An antibody Fv against a CoA-binding protein

The starting design is an antibody Fv set against a largely acidic, helical face of a CoA-binding protein from an Acidimicrobiia bacterium. All structures and rankings here are computed, and none has been checked by experiment.

Target: MRDLLKDKQTSVAVVGATDSPGKYGGIIYRFLKKKGYVVWAVNPNTETVDGDPAQPHLEDLPSQPDIIDFVVPADVGKVVAEEVIELGWDNVWLQPGAESPDLIDVLRETGISTIHDDCIMVQVNQIPG

Starting design: VH: EVQLVESGGGLVQPGGSLRLSCAASGFTFDYYLMSWVRQAPGKGLEWVSVIFSSGRTYYADSVKGRFTISRHNSKNTLYLQMNSLRAEDTAVYYCARFGLSNSVWGQGTTVTVSS VL: DIVMTQSPSFLSASVGDRVTITCRASQGINERLAWYQQKPGKAPKLLIYAADNLKSGVPSRFSGSGSGTEFTLTISSLQPEDFATYYCQQLKDPRSLTFGQGTKLEIK

Co-folded model of the target and the binder:
């Protein structure tokens, strides 16, 4: 999954993206957009993020994202993870604060590649070039 | 240790009803999808139904409209309500939690539908 | 539903033979396939998970391979205790976790 970040054509769905000040969902969304990735906002509580449309659910996205980045508490993440499972999608990134042992286990046991305890922004900043 | 224990099987007449239960332990039950699988005498494994942690359900066509899967998360219990039973529903019924690196099966409970 | 088709339905072989059972999915399932062994009167036993990973405690003569739509279970040197029925199961579509029809392995 980390190797996908080497390709600027990689799509990232940011679950919990928001314009609310100081929220990591907004910080990560704008960071990935500025770095040139294809970025989609998923948040049922807002219509736009950084001037882009936000979708209420993963199924509303134009296509399967390469990475689904969870920037929500684990109890919200549990609900979204069930949608990932039902859609049969492949790659979940749980940001620090979004993970729990049970959430990680259920994602991996359904065959979903899962990164946790690692910030996507830190990994993007470590890519040479 | 993850453990699943089925109960409620028995002999029932065609057109009758029966409710199966599955007691789960050793894991946080409300995070996981739970399934029923059956096996008729001398036949293969047949997936019957699944319930998501949210309560969303899916069924095999052979039981749709007659069987209802449900769960009680705080009691760690999975159920299968079987109505309008037919002779072809005679089988061992297994409770299961399927996973990529492990699958857990109960011991099975036998349902016999006969006049 | 993803249809799982096993081949052969019955297989007769001698102790020491190499045995191969195949499973075909009606659409791509990546590596999300399990193999089970079932003996009469028992619940199925997981042998291979994620297409090619040997479950702990399963003898090393068992192996799995494949991805996408074509999968195989191999027993490198058949033993008398391997007399059983074998099933594949797809784990790609959790709304219908379907099984192959089974392969009954008989020892000559």
């Amino acid at each position: 999954m980390r190797d996908l970040l080497k390709d600027k054509q990689t799509s990232v769905a940011v679950v919990g993206a928001t314009d609310s000040p100081g929220k990591y969902g907004g910080i990560i969304y704008r960071f990935l957009k500025k770095k040139g990735y294809v970025v989609w906002a998923v948040n049922p509580n807002t219509e736009t993020v950084d001037g882009d449309p936000a979708q209420p659910h993963l199924e509303d996205l134009p296509s399967q994202p390469d990475i689904i980045d969870f920037v929500v508490p684990a109890d919200v993440g549990k609900v979204v993870a069930e949608e990932v499972i039902e859609l049969g999608w492949d790659n979940v990134w749980l940001q620090p604060g979004a993970e729990s042992p049970d959430l990680i286990d259920v994602l991996r046991e359904t065959g979903i590649s899962t990164i946790h305890d690692d910030c996507i922004m830190v990994q993007v900043n470590q890519i040479p070039g | 240790e993850v453990q699943l224990v089925e109960s409620g099987g028995g002999l029932v007449q065609p057109g009758g009803s029966l409710r199966l239960s599955c007691a789960a332990s050793g894991f946080t039950f409300d995070y996981y999808l739970m399934s029923w699988v059956r096996q008729a005498p001398g036949k293969g494994l047949e997936w019957v139904s699944v319930i998501f942690s949210s309560g969303r359900t899916y069924y095999a066509d052979s039981v749709k409209g007659r069987f209802t899967i449900s769960r009680h998360n705080s009691k760690n219990t999975l159920y299968l309500q079987m109505n309008s039973l037919r002779a072809e529903d005679t089988a061992v019924y297994y409770c299961a939690r399927f996973g990529l690196s492990n699958s857990v099966w109960g011991q099975g409970t036998t349902v016999t539908v006969s006049s | 539903d993803i249809v799982m088709t096993q081949s052969p339905s019955f297989l007769s072989a001698s102790v020491g033979d190499r045995v191969t059972i195949t499973c075909r999915a009606s659409q791509g399932i990546n590596e999300r396939l399990a193999w089970y062994q079932q003996k009469p009167g028992k619940a199925p036993k997981l042998l291979i998970y994620a297409a090619d990973n040997l479950k702990s405690g399963v003898p090393s003569r068992f192996s799995g391979s494949g991805s996408g739509t074509e999968f195989t279970l191999t027993i490198s040197s058949l033993q008398p205790e391997d007399f059983a029925t074998y099933y594949c199961q797809q784990l790609k579509d959790p709304r219908s976790l379907t099984f192959g029809q089974g392969t009954k392995l008989e020892i000559k």

Residues are numbered sequentially along each chain, not by an antibody scheme. The heavy-chain CDR-H1 loop spans target Lys78 and the helix bearing Asp102 to Val106. CDR-H2 faces target Glu82, Ile85 and Glu86, while CDR-H3 meets target Glu109. The light chain reaches target Ile85, Glu86 and the area around Asp90 and Gly111. Each mutant is made from the best design so far, called the reference, which is initially the starting design.

Heavy-chain Thr28→Ser ranks level with the reference and is not kept. Both residues hydrogen bond to target Asp102, but only threonine also rests against it. Its extra methyl group apparently adds little.

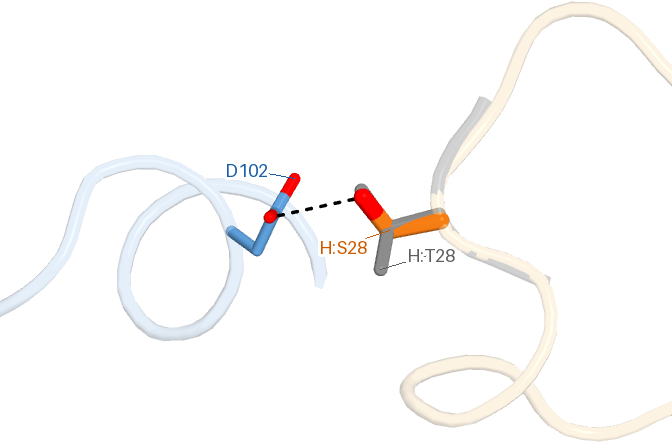
Heavy-chain Thr28→Ser beside target Asp102, with the old side chain gray, the new one orange and target residues blue. Throughout, dashed lines are the polar contacts of just the one model drawn; the text goes by what most predictions agree on, which may be fewer bonds.

Heavy-chain Leu100→Phe ranks lower. The ring extends the packing from target Glu109 to Thr110 and Gly111, and heavy-chain Arg97 gains a salt bridge to Glu109. However, only the backbone-to-backbone hydrogen bond to Glu109 survives at position 100. Heavy-chain Ser101 loses its bonds to that glutamate, and heavy-chain Tyr32 its bond to target Asp105. The added bulk may unsettle the loop.

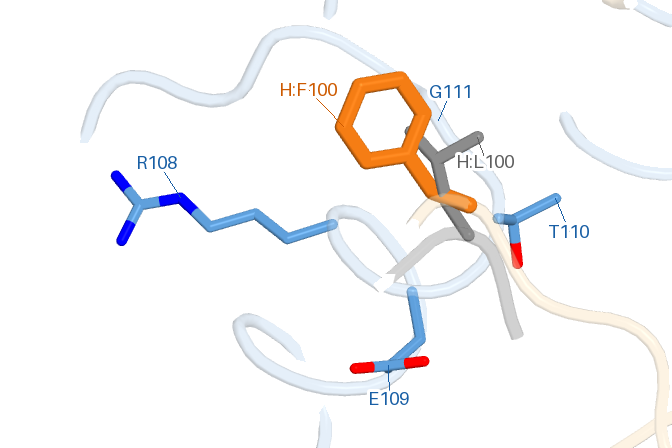
Heavy-chain Leu100→Phe with target Arg108, Glu109, Thr110 and Gly111.

With heavy-chain Gly99→Glu, the design scores far below the reference. Glycine only grazes target Glu109, and the mutant cannot be placed reliably on the target. Charge repulsion is a plausible cause, as is forcing a side chain into a tight loop.

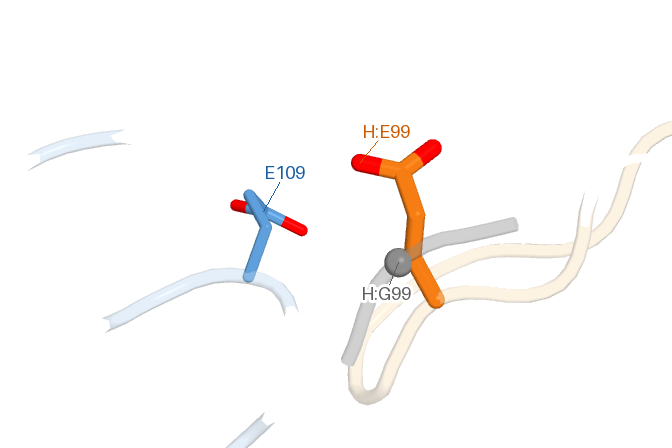
Heavy-chain Gly99→Glu near target Glu109.

Heavy-chain Thr57→Ala ranks higher and becomes the reference. Neither residue makes lasting contact with the target, so the contacts leave this gain unexplained.

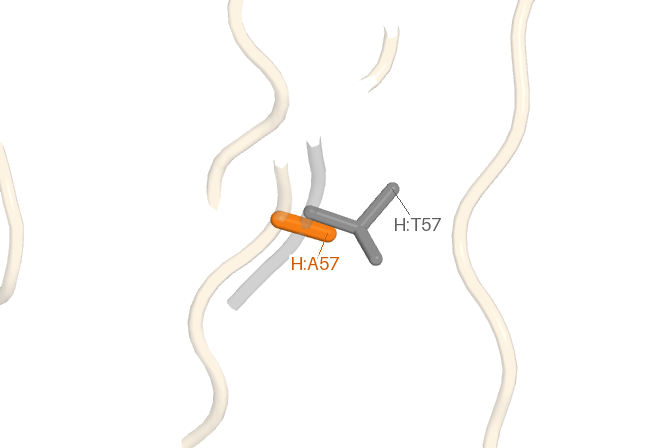
Heavy-chain Thr57→Ala, with no target residue near enough to draw.

The heavy-chain Ser53→Asp mutant ranks far worse. Serine hydrogen bonds to target Glu82 through both side chain and backbone. Aspartate keeps the backbone bond and gains a salt bridge to target Lys78, but brings its negative charge close to Glu82. The Fv shifts, and heavy-chain Tyr58 no longer leans on target Glu86. Repulsion probably outweighs the new bridge.

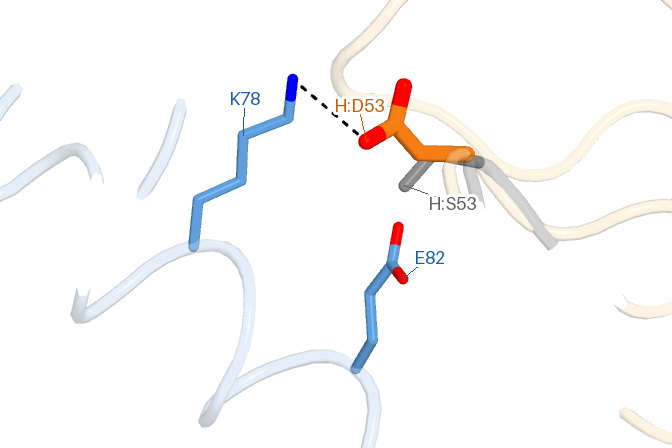
Heavy-chain Ser53→Asp with target Lys78 and Glu82.

Heavy-chain Tyr32→Phe scores below the reference. The ring stays against target Val106 and now meets Glu109, but without a hydroxyl it cannot bond to target Asp105. Heavy-chain Leu100 also loses a backbone bond to Glu109, while light-chain Arg32 gains a bond to the backbone of target Trp89. A ring with a polar tip seems to suit this acidic helix better.

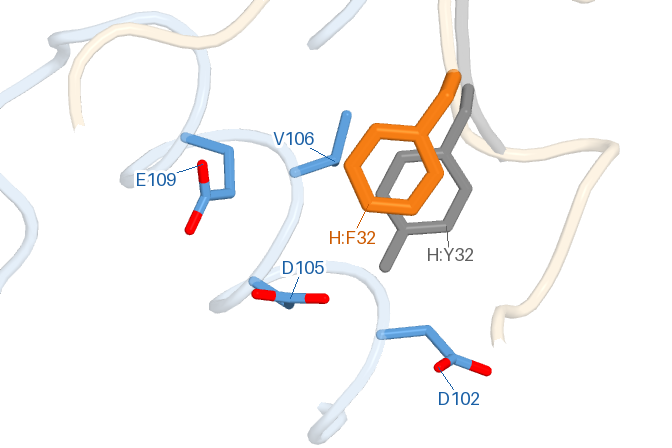
Heavy-chain Tyr32→Phe among target Asp102, Asp105, Val106 and Glu109.

The same mutation in CDR-H2, heavy-chain Tyr58→Phe, leaves the ranking about unchanged and is not kept. Tyrosine lies against target Glu86 and hydrogen bonds to it, whereas phenylalanine just brushes it. Elsewhere, heavy-chain Tyr32 gains packing against target Asp105. The hydroxyl may be dispensable because heavy-chain Arg56 and light-chain Arg95 also attend to Glu86.

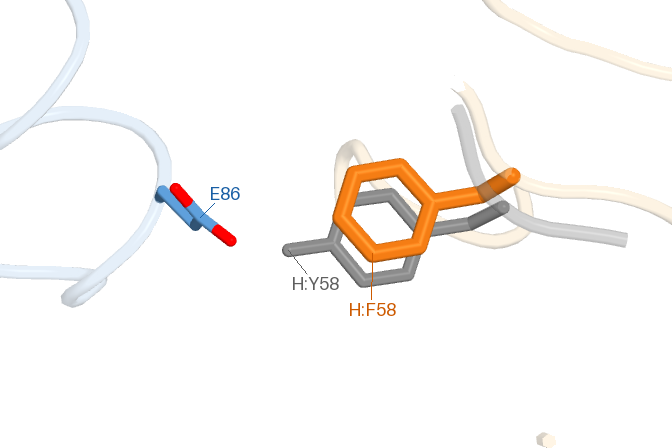
Heavy-chain Tyr58→Phe beside target Glu86.

Heavy-chain Tyr31→Asn ranks far lower. The tyrosine nestles against target Lys78, Asp102 and Leu103, and with asparagine no dependable arrangement of the complex emerges. A short polar side chain probably cannot replace the broad ring that bridges these helices.

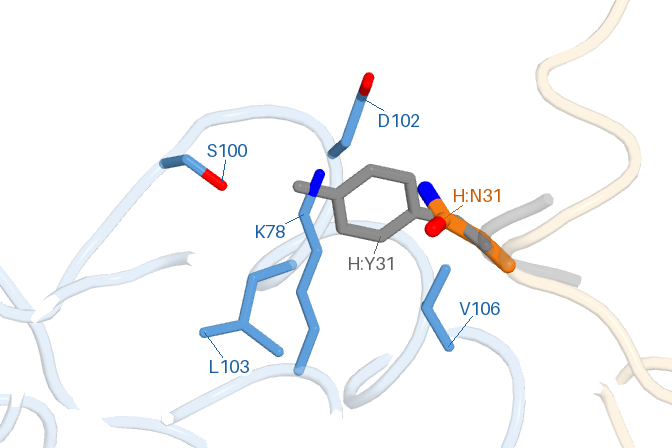
Heavy-chain Tyr31→Asn with target Lys78, Ser100, Asp102, Leu103 and Val106.

Light-chain Arg32→Leu ranks worse than the reference. Arginine forms a salt bridge with target Asp90, bonds to the backbone of Thr110 and Gly111, and lies against Gly111. Leucine keeps no regular contact, and heavy-chain Asp30 loses its backbone bond to target Lys78. This patch appears to need a long hydrogen bond donor.

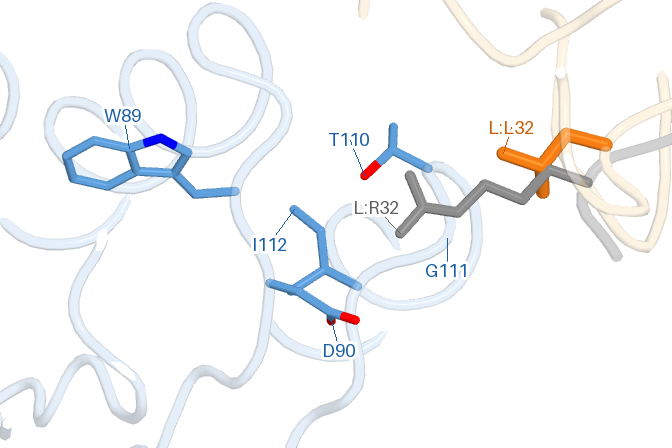
Light-chain Arg32→Leu with target Trp89, Asp90, Thr110, Gly111 and Ile112.

Heavy-chain Leu100→Phe, now made alongside heavy-chain Ala57, ranks lower. This time its backbone bonds to target Glu109 all survive as the ring spreads over Thr110 and Gly111. Light-chain Arg32 loses its packing against target Gly111, though it gains a bond to the Trp89 backbone. The two phenylalanine mutants lose different contacts, which suggests a ring that crowds its neighbors.

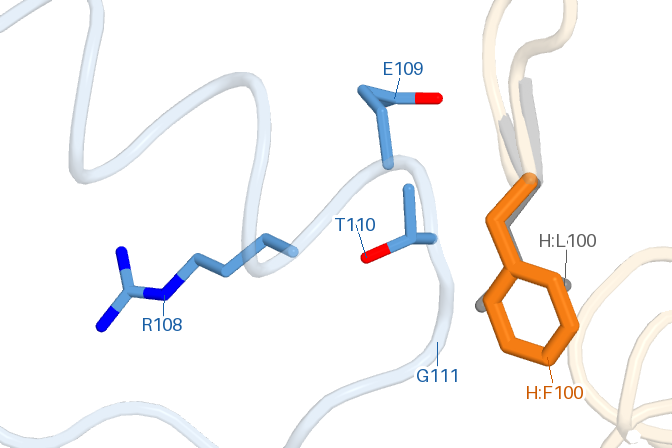
Heavy-chain Leu100→Phe beside target Arg108 through Gly111.

Reversing a charge with heavy-chain Asp30→Lys ranks far worse. Aspartate holds target Lys78 by a salt bridge and a backbone hydrogen bond, while the mutant has no trustworthy placement. Lysine facing lysine likely turns attraction into repulsion, even on a mostly acidic surface.

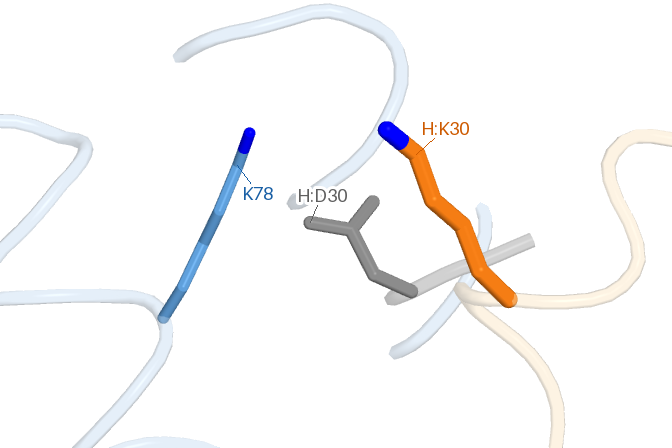
Heavy-chain Asp30→Lys near target Lys78.

Heavy-chain Ser53→Gly scores above the reference and replaces it, joining Ala57. Glycine keeps the backbone bond to target Glu82 and gives up the side-chain bond, and heavy-chain Asp30 loses its backbone bond to target Lys78. Lost bonds do not explain a gain. Taken with the aspartate mutant, the result suggests that this position prefers something small and uncharged.

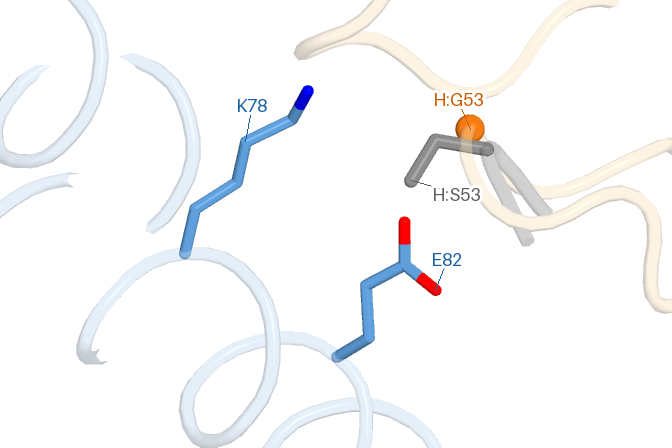
Heavy-chain Ser53→Gly with target Lys78 and Glu82.

On this new reference, light-chain Arg32→Leu ranks lower. Here the arginine has no salt bridge to target Asp90, but it still bonds to the backbone of Thr110 and Gly111 and rests against Gly111. Leucine only skims Gly111. Arginine's value therefore seems to go beyond charge pairing.

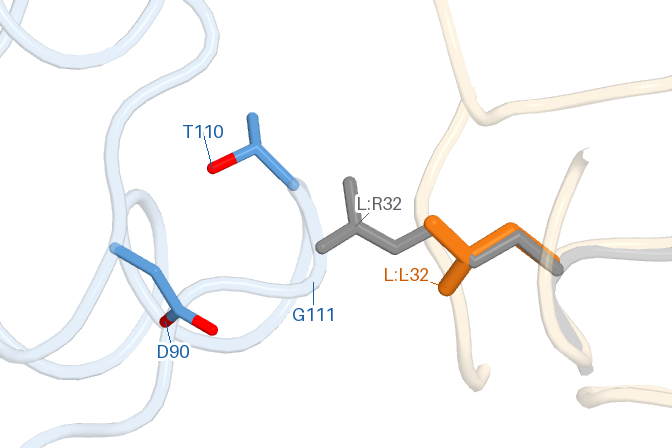
Light-chain Arg32→Leu with target Asp90, Thr110 and Gly111.

Heavy-chain Arg56→Lys ranks alongside the reference and is not carried forward. Both side chains lie against target Glu86 and form a salt bridge with it, so either long, positive residue appears to serve.

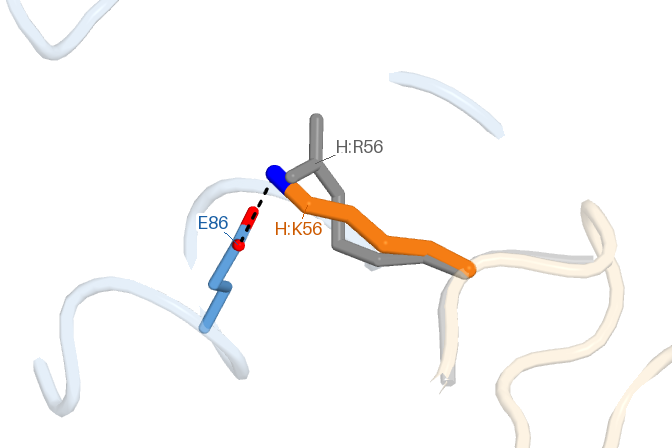
Heavy-chain Arg56→Lys beside target Glu86.

The heavy-chain Tyr31→Asp mutant scores far below the reference. The ring that covered target Lys78, Asp102 and Leu103 is gone, and the modelled complex becomes unreliable. Repulsion from Asp102 may contribute, but neutral asparagine also ranked far lower, making the missing ring the likelier shared cause.

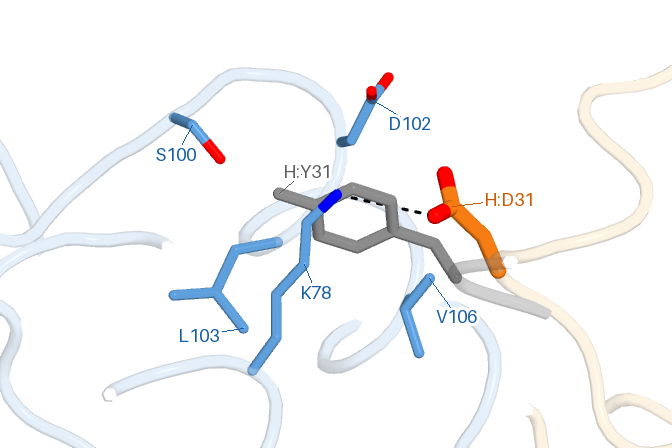
Heavy-chain Tyr31→Asp with target Lys78, Ser100, Asp102, Leu103 and Val106.

Heavy-chain Leu33→Pro ranks better and becomes the reference. Leucine by now has no consistent target contact, and proline only grazes target Ile85. The larger changes lie nearby, where heavy-chain Tyr31 gains packing against target Val106, heavy-chain Phe98 settles against Ile85, and heavy-chain Arg97 forms a salt bridge with Glu109. In exchange, heavy-chain Tyr32 loses its bond to target Asp105, and heavy-chain Leu100 loses its packing and a backbone bond with Glu109. Proline restricts the backbone and may act by reseating the surrounding loops.

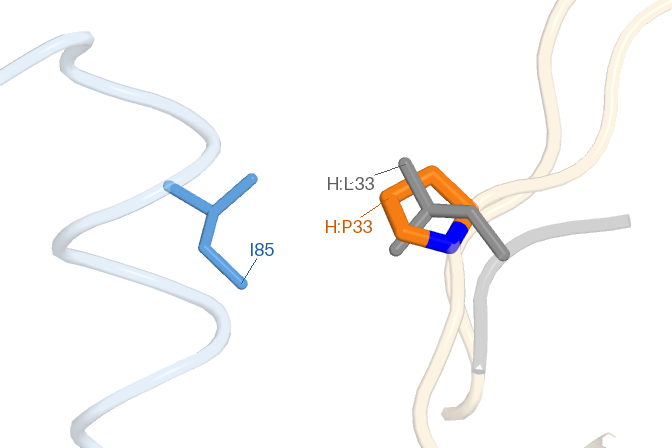
Heavy-chain Leu33→Pro near target Ile85.

The best design overall carries heavy-chain Leu33→Pro, Ser53→Gly and Thr57→Ala. It ranks far higher than the start, and its interface is predicted with confidence.

Final design: VH: EVQLVESGGGLVQPGGSLRLSCAASGFTFDYYPMSWVRQAPGKGLEWVSVIFGSGRAYYADSVKGRFTISRHNSKNTLYLQMNSLRAEDTAVYYCARFGLSNSVWGQGTTVTVSS VL: DIVMTQSPSFLSASVGDRVTITCRASQGINERLAWYQQKPGKAPKLLIYAADNLKSGVPSRFSGSGSGTEFTLTISSLQPEDFATYYCQQLKDPRSLTFGQGTKLEIK

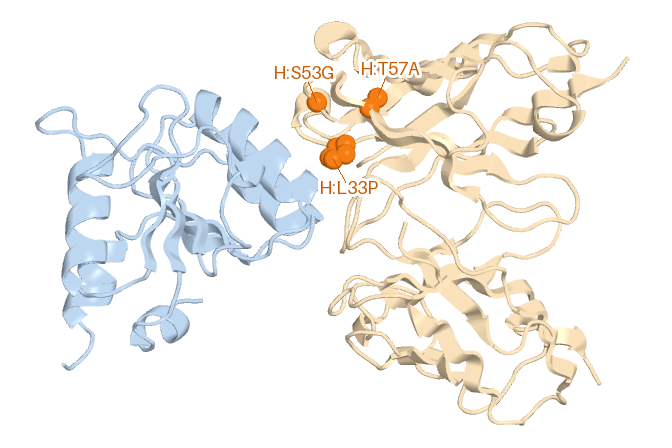
The whole final complex, with the target pale blue, the binder pale orange and side chains that differ from the start as orange spheres.

For this target, the predictions favor a large ring at heavy-chain 31 over target Lys78, Asp102, Leu103 and Val106, and an acid at heavy-chain 30 facing Lys78. They favor arginine at light-chain 32, reaching target Asp90 and the nearby backbone. Target Glu109 is met by heavy-chain Arg97, Ser101 and the backbone of Leu100, with glycine preferred to glutamate at 99. Tyrosine outranks phenylalanine at heavy-chain 32, although its bond to target Asp105 is absent from the best design. Heavy-chain Ser54 bonds to target Glu82, and Glu86 accepts arginine or lysine at heavy-chain 56. Heavy-chain 28 and 58 tolerate conservative changes.

The predicted gains come from compact residues at heavy-chain 33, 53 and 57, which make little direct contact themselves. The predictions argue against like charges beside target Lys78, Glu82 or Glu109, short polar residues at heavy-chain 31, leucine at light-chain 32 and a bulky ring at heavy-chain 100.